The target is the YrbA protein from Gammaproteobacteria.

Target sequence: MEKTEIIELIKAGVPNSDVFIEGEGCNFTVVVVSPEFEGLSLLKKQKKVMATVAEQIRSGALHAIAIKTHTPSEWDRINAGS

Starting antibody Fv, with heavy (HC) and light (LC) chains each numbered sequentially: VH: QVQLQESGPGLVKPSETLSLTCTVSGFNVKGSYWHWVRQAPGKGLEWLGVILDSEYKAYNTPFTSRLTISVDTSKNQFSLKLSSVTAADTAVYYCARERLTYLDHWGQGTLVTVSS VL: EIVLTQSPDFQSVTPKEKVTITCRASQSVGSQLHWYQQKPDQSPKLLIKHASSLESGIPSRFSGSGSGTDFTLTINSLEAEDAATYYCQQNLRLPTTFGQGTKLEIK

A model of the two together, with the target as the first chain:
């Protein structure tokens, strides 16, 4: 499955997000940054992202996806420390 | 602070390739979405395309056969090549950074005229 | 492709008055609608992000509202320096699109 397809699915299902991706074939790691995560538990954030690719997981087009979620302010703090 | 500056030839002959560079300062070009947008004299904004490193590129439909956007991380730049230009490609060309779907920083723009 | 239609195309306004500019999307964009100001001979400047969030450094007389297909940019007490062209933009679906622009003039 192509990275562009994964990015587009996640951006469509998690509005106002930045999506960053690494990986090859059917195994990917994504970082998703969105204000939509504000106030959500880690489980709810991950469920929102997983829902965007649920069909591709079920079909086998996507084998594994590791998900990291951040609010914009959390992401800014992580990058400010560099 | 983040600053973007477009550079390249201001005059290009018809049928040739328009080539522009956006120099990014105050921020690393790697790991961000970068856009090219143009504006013909007296007209509105027209989106050309976007790039995220080597991971993702998308071009506006009319330009898919003529447009190439690329990133040079060693120079902290990204660039535009538009082949086979005509007078209709005369415009001010802007580079811009996307953050959370909005374009928060824009270059000053550079006028490119396509003329014999 | 999502078409953004702004209204009006042009408006001449007296200082201190309230100005309303609308943007209508051909399909829902949720809250993923942004507003830009472009003064003559300048590049666009971000005003409002995500429909209603004011960008840092933008005067509080600017506000945005709406969701789905209907959006409004409001300037509550127009200043002379607000003479510009205003654009809405959606970046939910590619291609990213802009409205045709609304030019504001000061009487």
């Amino acid at each position: 499955m192509e990275k562009t397809e994964i990015i587009e699915l996640i951006k469509a299902g998690v509005p106002n997000s930045d999506v960053f991706i690494e990986g090859e074939g059917c195994n990917f790691t994504v970082v998703v940054v969105s204000p939509e995560f504000e106030g959500l538990s880690l489980l709810k954030k991950q469920k929102k992202v997983m829902a965007t690719v649920a069909e591709q997981i079920r079909s086998g087009a996507l084998h594994a996806i590791a998900i990291k979620t951040h609010t914009p302010s959390e992401w800014d703090r992580i990058n400010a420390g560099s | 602070q983040v600053q973007l500056q477009e550079s390249g030839p201001g005059l290009v002959k018809p049928s040739e390739t328009l080539s522009l560079t956006c120099t990014v300062s105050g921020f690393n070009v790697k790991g961000s979405y970068w856009h090219w947008v143009r504006q013909a004299p007296g007209k509105g904004l027209e989106w050309l395309g976007v790039i995220l490193d080597s991971e993702y590129k998308a071009y506006n439909t009319p330009f898919t056969s003529r447009l190439t956007i690329s990133v040079d991380t060693s120079k902290n730049q990204f660039s535009l090549k538009l082949s086979s230009v005509t007078a209709a490609d005369t415009a001010v060309y802007y580079c811009a950074r996307e953050r959370l779907t909005y374009l928060d920083h824009w270059g000053q723009g550079t006028l490119v005229t396509v003329s014999s | 492709e999502i078409v953004l239609t702004q209204s009006p195309d042009f408006q001449s306004v007296t200082p201190k008055e309230k100005v309303t500019i609308t943007c209508r999307a051909s399909q829902s964009v949720g809250s993923q609608l942004h507003w830009y100001q472009q003064k003559p001979d300048q590049s666009p400047k971000l005003l409002i992000k995500h429909a209603s969030s004011l960008e840092s450094g933008i005067p509080s007389r600017f506000s945005g509202s709406g969701s789905g297909t209907d959006f409004t940019l409001t300037i509550n007490s127009l200043e002379a320096e607000d003479a510009a062209t205003y654009y809405c933009q959606q970046n939910l679906r590619l291609p990213t699109t802009f409205g045709q622009g609304t030019k504001l003039e000061i009487k």

Every structure and outcome here comes from computational prediction, and none has been confirmed by experiment.

Problem: LC Gln32, in CDR-L1, rests against target Asn16 and hydrogen-bonds to its backbone. Is LC Q32N predicted to be neutral for binding?

Solution: No, it is predicted to be beneficial, and it is carried forward. The shorter amide hydrogen-bonds to the side chain of target Asn16, while LC Leu92 gains contact with target Pro15. Removing a methylene may let the light chain settle better against this loop.

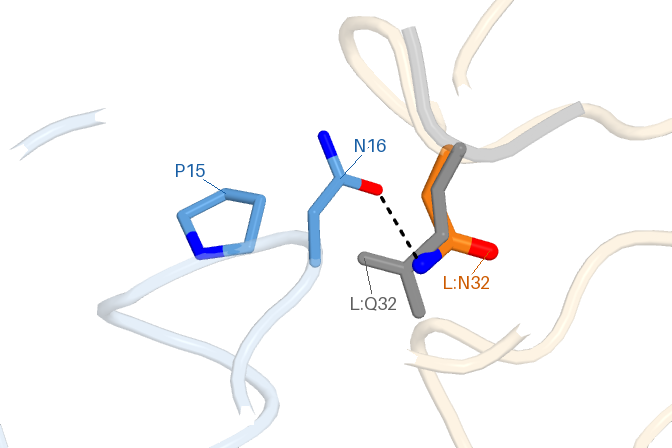
LC Q32N is shown with the old side chain in gray, the new one in orange, and target Pro15 and Asn16 in blue. Here and below, any dashes link polar atoms that lie close in one sampled model; only those that persist from model to model count as bonds in the text.

Problem: HC Gly31, in CDR-H1, only grazes target Phe20. What does adding HC G31L do to predicted affinity?

Solution: It raises it, and this mutant becomes the best design so far. The leucine lies against Asn79 in a target helix, probably adding buried surface where glycine has no side chain to offer.

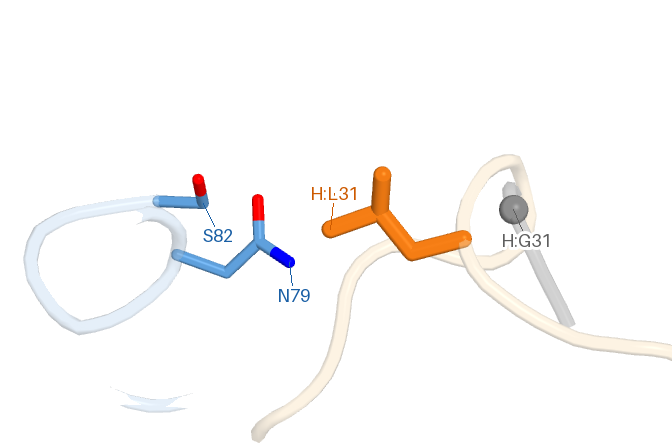
HC G31L is shown with target Asn79 and Ser82.

Problem: HC Leu52, in CDR-H2, sits against Phe20 on a target strand. Is the HC L52Q mutant predicted to bind more tightly than the best design so far?

Solution: No, modelled binding is weaker, so leucine stays. Glutamine hydrogen-bonds to the backbone of target Val19 but gives up the Phe20 contact. The polar bond apparently cannot replace nonpolar contact with an aromatic ring.

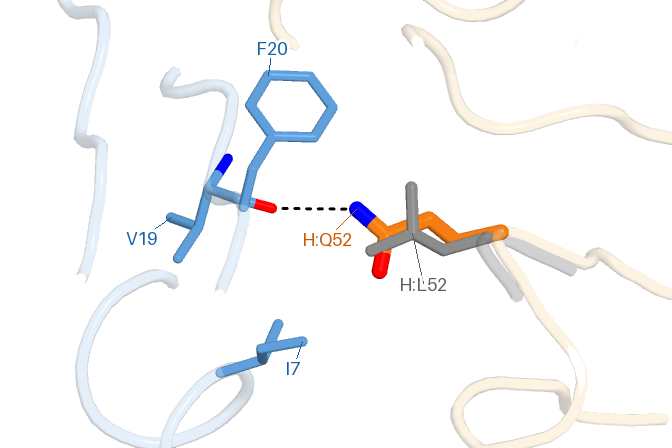
HC L52Q is shown with target Ile7, Val19 and Phe20.

Problem: HC Arg99, in CDR-H3, forms a salt bridge with target Asp76. Would the HC R99Y mutant be preferred for engaging the target?

Solution: No, the best design so far is predicted to bind better and is retained. Tyrosine hydrogen-bonds to target Asp76 but cannot pair with its charge, which is the likely cost. HC Leu31 also loses contact with target Asn79.

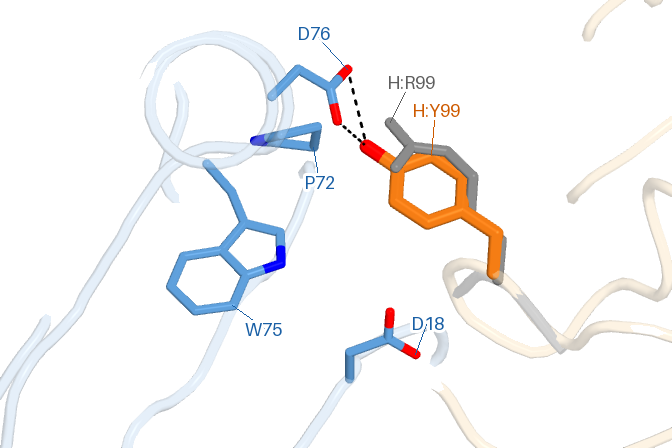
HC R99Y is shown with target Asp18, Pro72, Trp75 and Asp76.

Problem: HC Tyr33, in CDR-H1, touches target Lys11, Val19 and Phe20 and hydrogen-bonds to the Val19 backbone. Is HC Y33Q neutral as far as computed binding goes?

Solution: No, it is predicted to be highly detrimental and is dropped. Glutamine trades those contacts for a hydrogen bond to target Lys11. LC His50 gains a hydrogen bond to target Asn16, but HC Tyr56 loses its bond to target Glu8, and HC Leu100 and Thr101 part from target Val33 and Asn16, respectively. The tyrosine seems to help seat the neighboring loops.

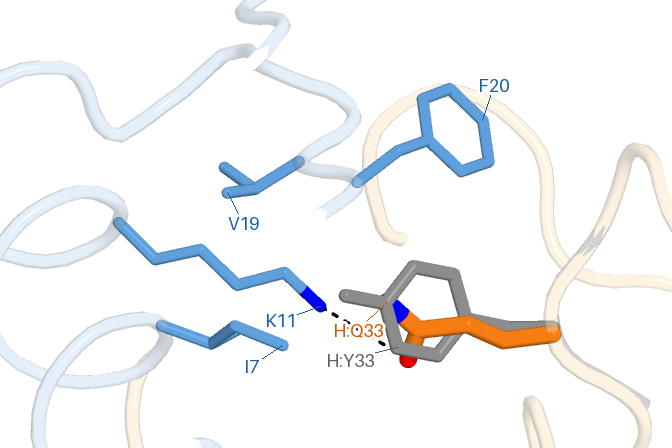
HC Y33Q is shown with target Ile7, Lys11, Val19 and Phe20.

Problem: HC Leu100, in CDR-H3, nestles among target Ser17, Asp18, Val33, Pro35 and Pro72, and its backbone hydrogen-bonds to Asp18. What does HC L100A do to expected affinity?

Solution: It reduces it, so leucine is kept. Alanine preserves the backbone bond but loses the side-chain contacts, probably leaving a largely nonpolar patch unfilled. New contacts from HC Tyr33 and Glu98 to target Asp18, and from LC His50 to target Pro35, do not compensate.

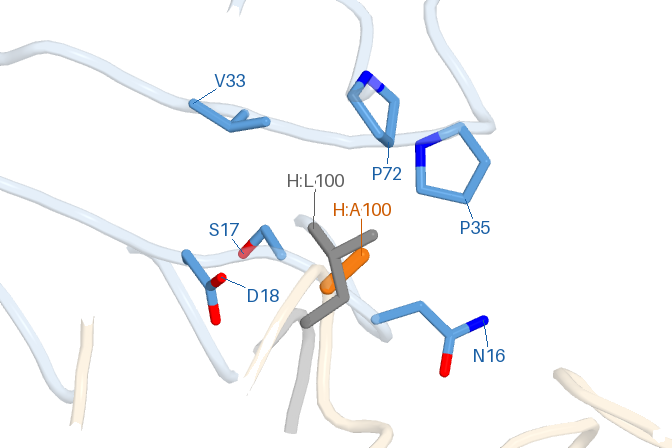
HC L100A is shown with target Ser17, Asp18, Val33, Pro35 and Pro72.

Problem: HC Ser54, in CDR-H2, makes no consistent contact with the target. Does the HC S54T mutant bind more tightly in the model than the best design so far?

Solution: No, predicted binding is essentially unchanged, and serine stays. Threonine also finds no lasting partner, so its extra methyl group presumably has little to act on.

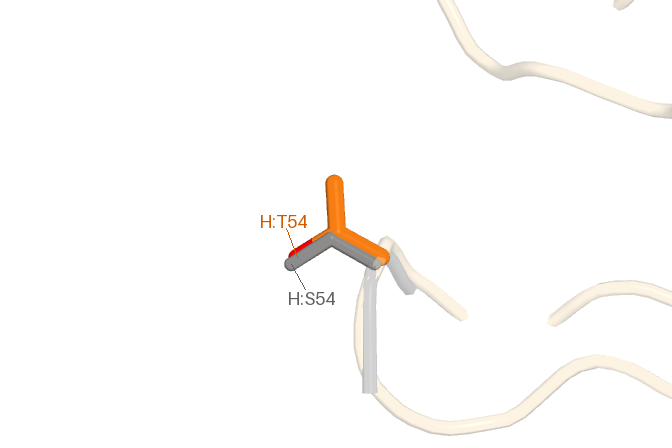
HC S54T is shown with no target residue near enough to draw.

Problem: HC Tyr33 lies against target Lys11, Val19 and Phe20 while bonding to the Val19 backbone. Would HC Y33W, with its larger ring system, be preferred over the best design so far?

Solution: No, the tyrosine version is predicted to bind far better and remains in place. Tryptophan keeps the backbone bond and target Phe20, but leans on Ile7 instead of Lys11 and Val19. HC Tyr56 picks up target Lys3 and Ile21 and loses its hydrogen bond to Glu8, while HC Glu55 no longer rests against target Lys3. The extra bulk may displace CDR-H2.

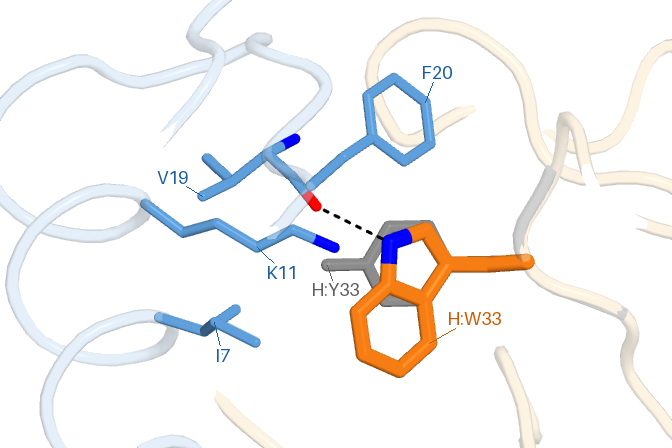
HC Y33W is shown with target Ile7, Lys11, Val19 and Phe20.

Problem: HC Leu100 contacts target Ser17, Asp18, Val33, Pro35 and Pro72. Is the swap to its isomer, HC L100I, neutral for predicted binding?

Solution: No, it is computed to be strongly detrimental and is discarded. Isoleucine keeps the backbone bond to target Asp18 and most contacts, exchanging Ser17 for Asn16, and LC Asn32 gains a hydrogen bond to the backbone of target Pro15. These contacts do not explain so large a loss. Branching next to the backbone might strain the loop.

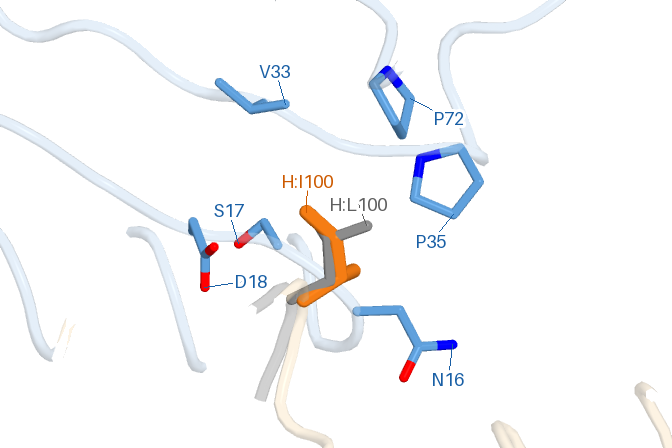
HC L100I is shown with target Asn16, Ser17, Asp18, Val33, Pro35 and Pro72.

Problem: HC Glu55, in CDR-H2, lies along target Lys3 in a salt bridge, and its backbone hydrogen-bonds to target Thr4. How does HC E55G affect modelled affinity?

Solution: It leaves it about the same, so glutamate is retained. Glycine only brushes target Lys3 and Thr4. However, HC Ser54 now hydrogen-bonds through its backbone to target Lys3 and also bonds to the backbone of target Ile21, which may offset the lost salt bridge.

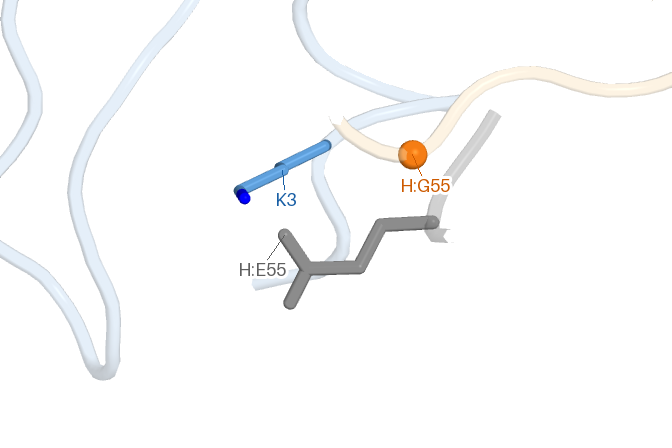
HC E55G is shown with target Lys3.

Problem: HC Glu98, in CDR-H3, forms a salt bridge with target Lys11 but sits near the like charge of target Asp18. Is the HC E98W mutant expected to bind more tightly than the best design so far?

Solution: No, predicted binding is much weaker, and glutamate stays. Tryptophan touches target Lys11 and hydrogen-bonds to Asp18, while HC Tyr33 loses contact with that lysine. Losing the salt bridge and adding bulk probably outweigh any relief from repulsion.

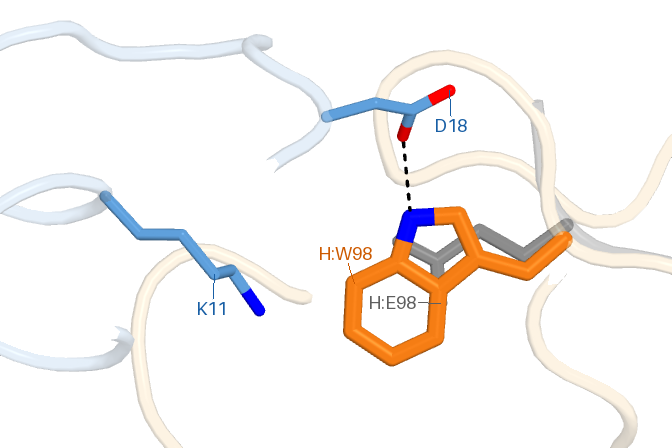
HC E98W is shown with target Lys11 and Asp18.

Problem: HC Arg99 pairs its positive charge with Asp76 on a target helix. Would the HC R99G mutant be the better choice for engaging the target?

Solution: No, the best design so far is predicted to bind far better, so arginine remains. The mutant cannot be placed reliably on the target, leaving its contacts unknown. Glycine cannot form the salt bridge and may also loosen CDR-H3, which could explain why it fares worse than tyrosine.

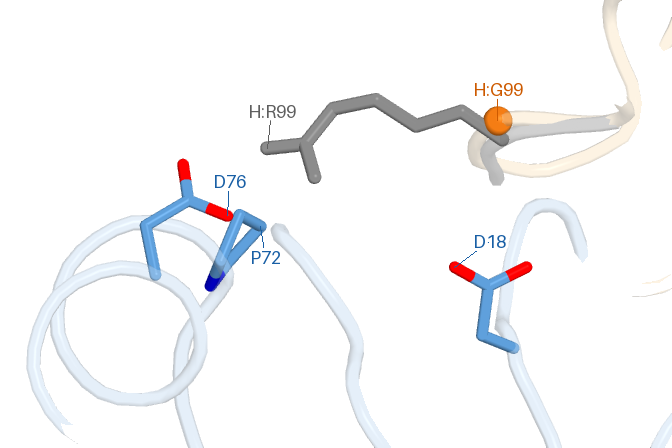
HC R99G is laid onto the earlier design's pose, with target Asp18, Pro72 and Asp76.

Problem: HC Leu52 meets the ring of target Phe20. Is HC L52T a neutral mutation for modelled binding?

Solution: No, it is predicted to be detrimental and is set aside. Threonine has no persistent target contact, and HC Glu55 stops lying against target Lys3. Together with the glutamine result, this suggests that the position needs both reach and nonpolar character.

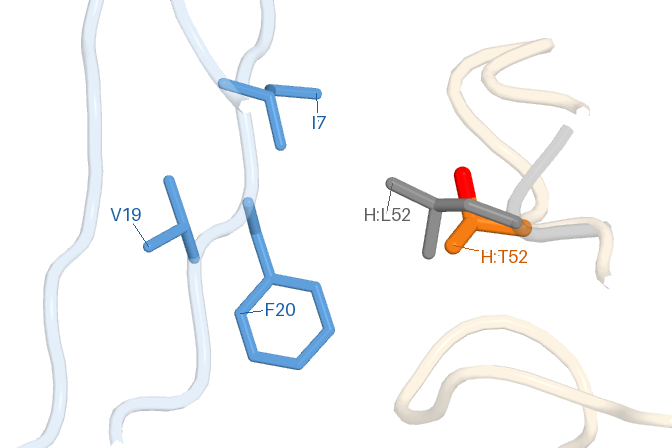
HC L52T is shown with target Ile7, Val19 and Phe20.

Problem: HC Thr101, in CDR-H3, touches target Asn16. What does HC T101Q do to computed affinity?

Solution: It changes it little, and threonine is kept. Glutamine lies against target Lys11 and hydrogen-bonds to its backbone, as well as to the backbone and side chain of target Ser17. HC Asn28 bonds to the backbone of target Ser82, and HC Leu100 and LC His50 gain interactions with target Asn16. Meanwhile, HC Tyr33 loses target Phe20, and HC Leu100 loses its packing against target Asp18 and Val33. The gains and losses appear to cancel.

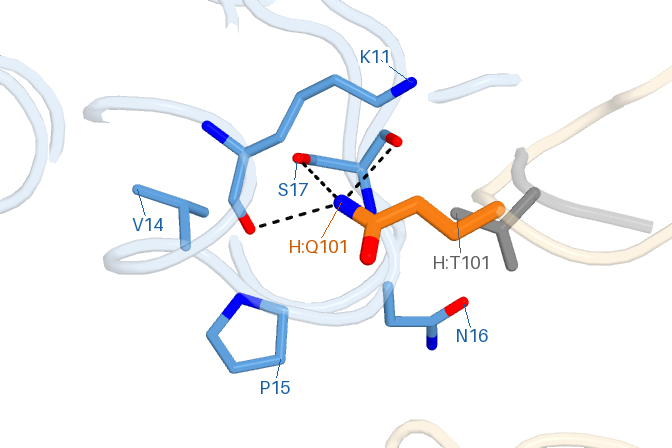
HC T101Q is shown with target Lys11, Asn16 and Ser17.

Problem: HC Leu31, introduced earlier, rests against target Asn79. Is the HC L31M mutant predicted to hold the target more tightly than the best design so far?

Solution: No, computed binding is weaker, so leucine stays. Methionine contacts target Trp75 instead of Asn79. That exchange alone does not explain the loss, though the more flexible side chain may cost more to hold in place.

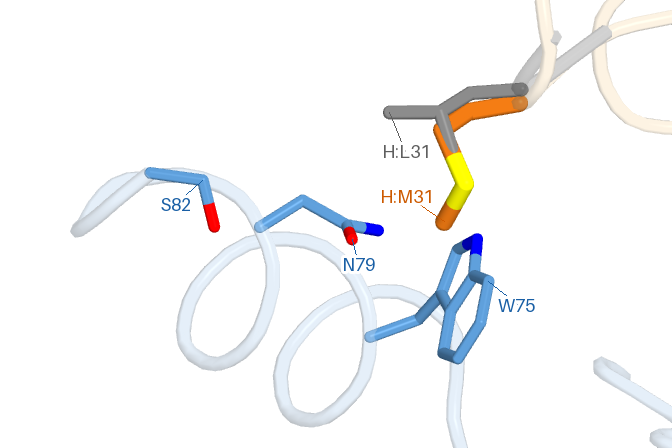
HC L31M is shown with target Trp75, Asn79 and Ser82.

Problem: HC Tyr33 spans target Lys11 on a helix and target Val19 and Phe20 on a strand. Would the HC Y33N mutant be preferred for engaging the target?

Solution: No, the best design so far has better predicted binding and stands. Asparagine only skims target Val19 and Phe20, and the binder shifts. HC Leu31 gains contact and a backbone hydrogen bond with target Trp75, and HC Glu55 trades packing against target Lys3 for a backbone bond to it. HC Tyr56 loses its bond to target Glu8, and HC Leu100 leaves target Val33. Asparagine is probably too small to stand in for the ring.

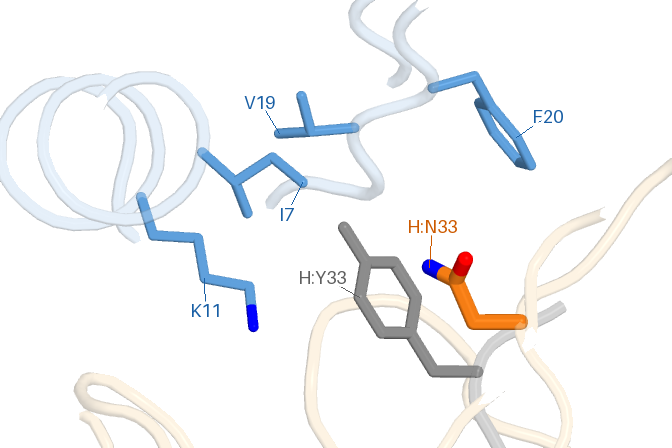
HC Y33N is shown with target Ile7, Lys11, Val19 and Phe20.

Problem: HC Tyr33 combines contact with target Lys11, Val19 and Phe20 with a hydrogen bond to the Val19 backbone. Is HC Y33M expected to be neutral for binding?

Solution: No, the prediction is that it is detrimental, and it is not adopted. Methionine makes only glancing contact with target Ile7, Lys11 and Val19, and HC Tyr56 again loses its bond to target Glu8. Nonpolar character alone seems insufficient without tyrosine's shape and hydroxyl.

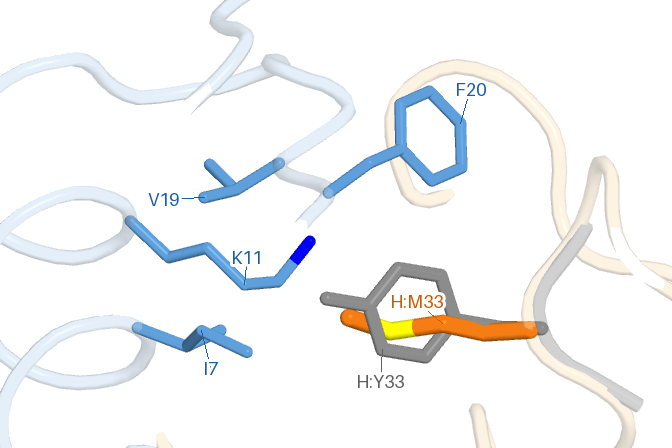
HC Y33M is shown with target Ile7, Lys11, Val19 and Phe20.

Problem: HC Leu100 sits among target Ser17, Asp18, Val33, Pro35 and Pro72, with its backbone bonded to Asp18. What does HC L100H do to predicted affinity?

Solution: It reduces it sharply, so leucine is retained. Histidine keeps the backbone bond, adds a side-chain hydrogen bond to target Asp18 and still touches Val33 and Pro72. The remaining packing is lost, as is the contact of LC Leu92 with target Pro15. A flat, polar ring likely fits this patch poorly.

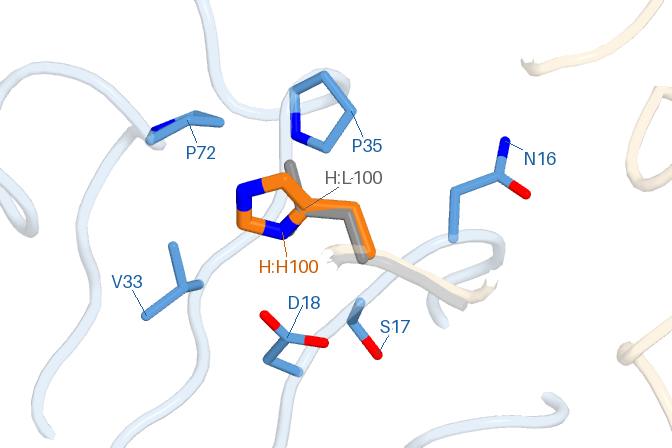
HC L100H is shown with target Ser17, Asp18, Val33, Pro35 and Pro72.

The best design overall is LC Q32N/HC G31L. It is predicted to bind far better than the starting design, with moderate confidence in the modelled interface.

Final sequences: VH: QVQLQESGPGLVKPSETLSLTCTVSGFNVKLSYWHWVRQAPGKGLEWLGVILDSEYKAYNTPFTSRLTISVDTSKNQFSLKLSSVTAADTAVYYCARERLTYLDHWGQGTLVTVSS VL: EIVLTQSPDFQSVTPKEKVTITCRASQSVGSNLHWYQQKPDQSPKLLIKHASSLESGIPSRFSGSGSGTDFTLTINSLEAEDAATYYCQQNLRLPTTFGQGTKLEIK

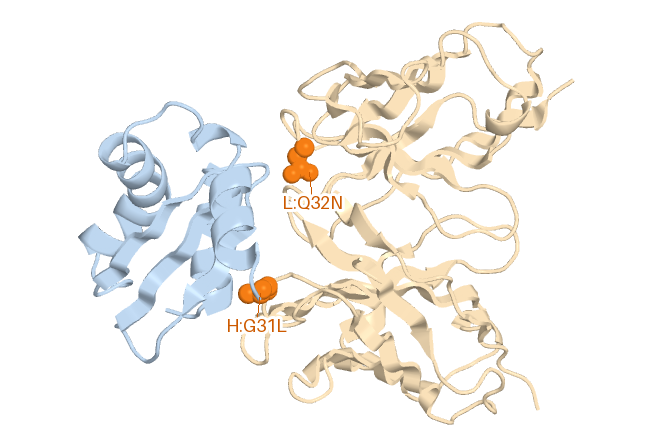
The whole final complex is shown with the target in pale blue, the binder in pale orange, and the side chains of LC Q32N/HC G31L as orange spheres.

Against this target, the predictions favor an interface carried by the heavy chain. HC Tyr33 supplies a ring and a hydrogen bond at target Val19 and Phe20, and HC Leu52 adds nonpolar contact with that phenylalanine. HC Leu100 suits the patch around target Val33, Pro35 and Pro72, where even isoleucine fares poorly. HC Glu98 and Arg99 provide opposite charges for target Lys11 and Asp76. Around this core, the predictions prefer a short amide at LC position 32 for target Asn16, and leucine at HC position 31 for target Asn79.

HC positions 54, 55 and 101 tolerate the mutations tried, without benefit. The predictions argue against removing the CDR-H3 salt bridges, trading well-fitted nonpolar contacts for hydrogen bonds, or replacing HC Tyr33, where every substitute tried also costs the bond between HC Tyr56 and target Glu8.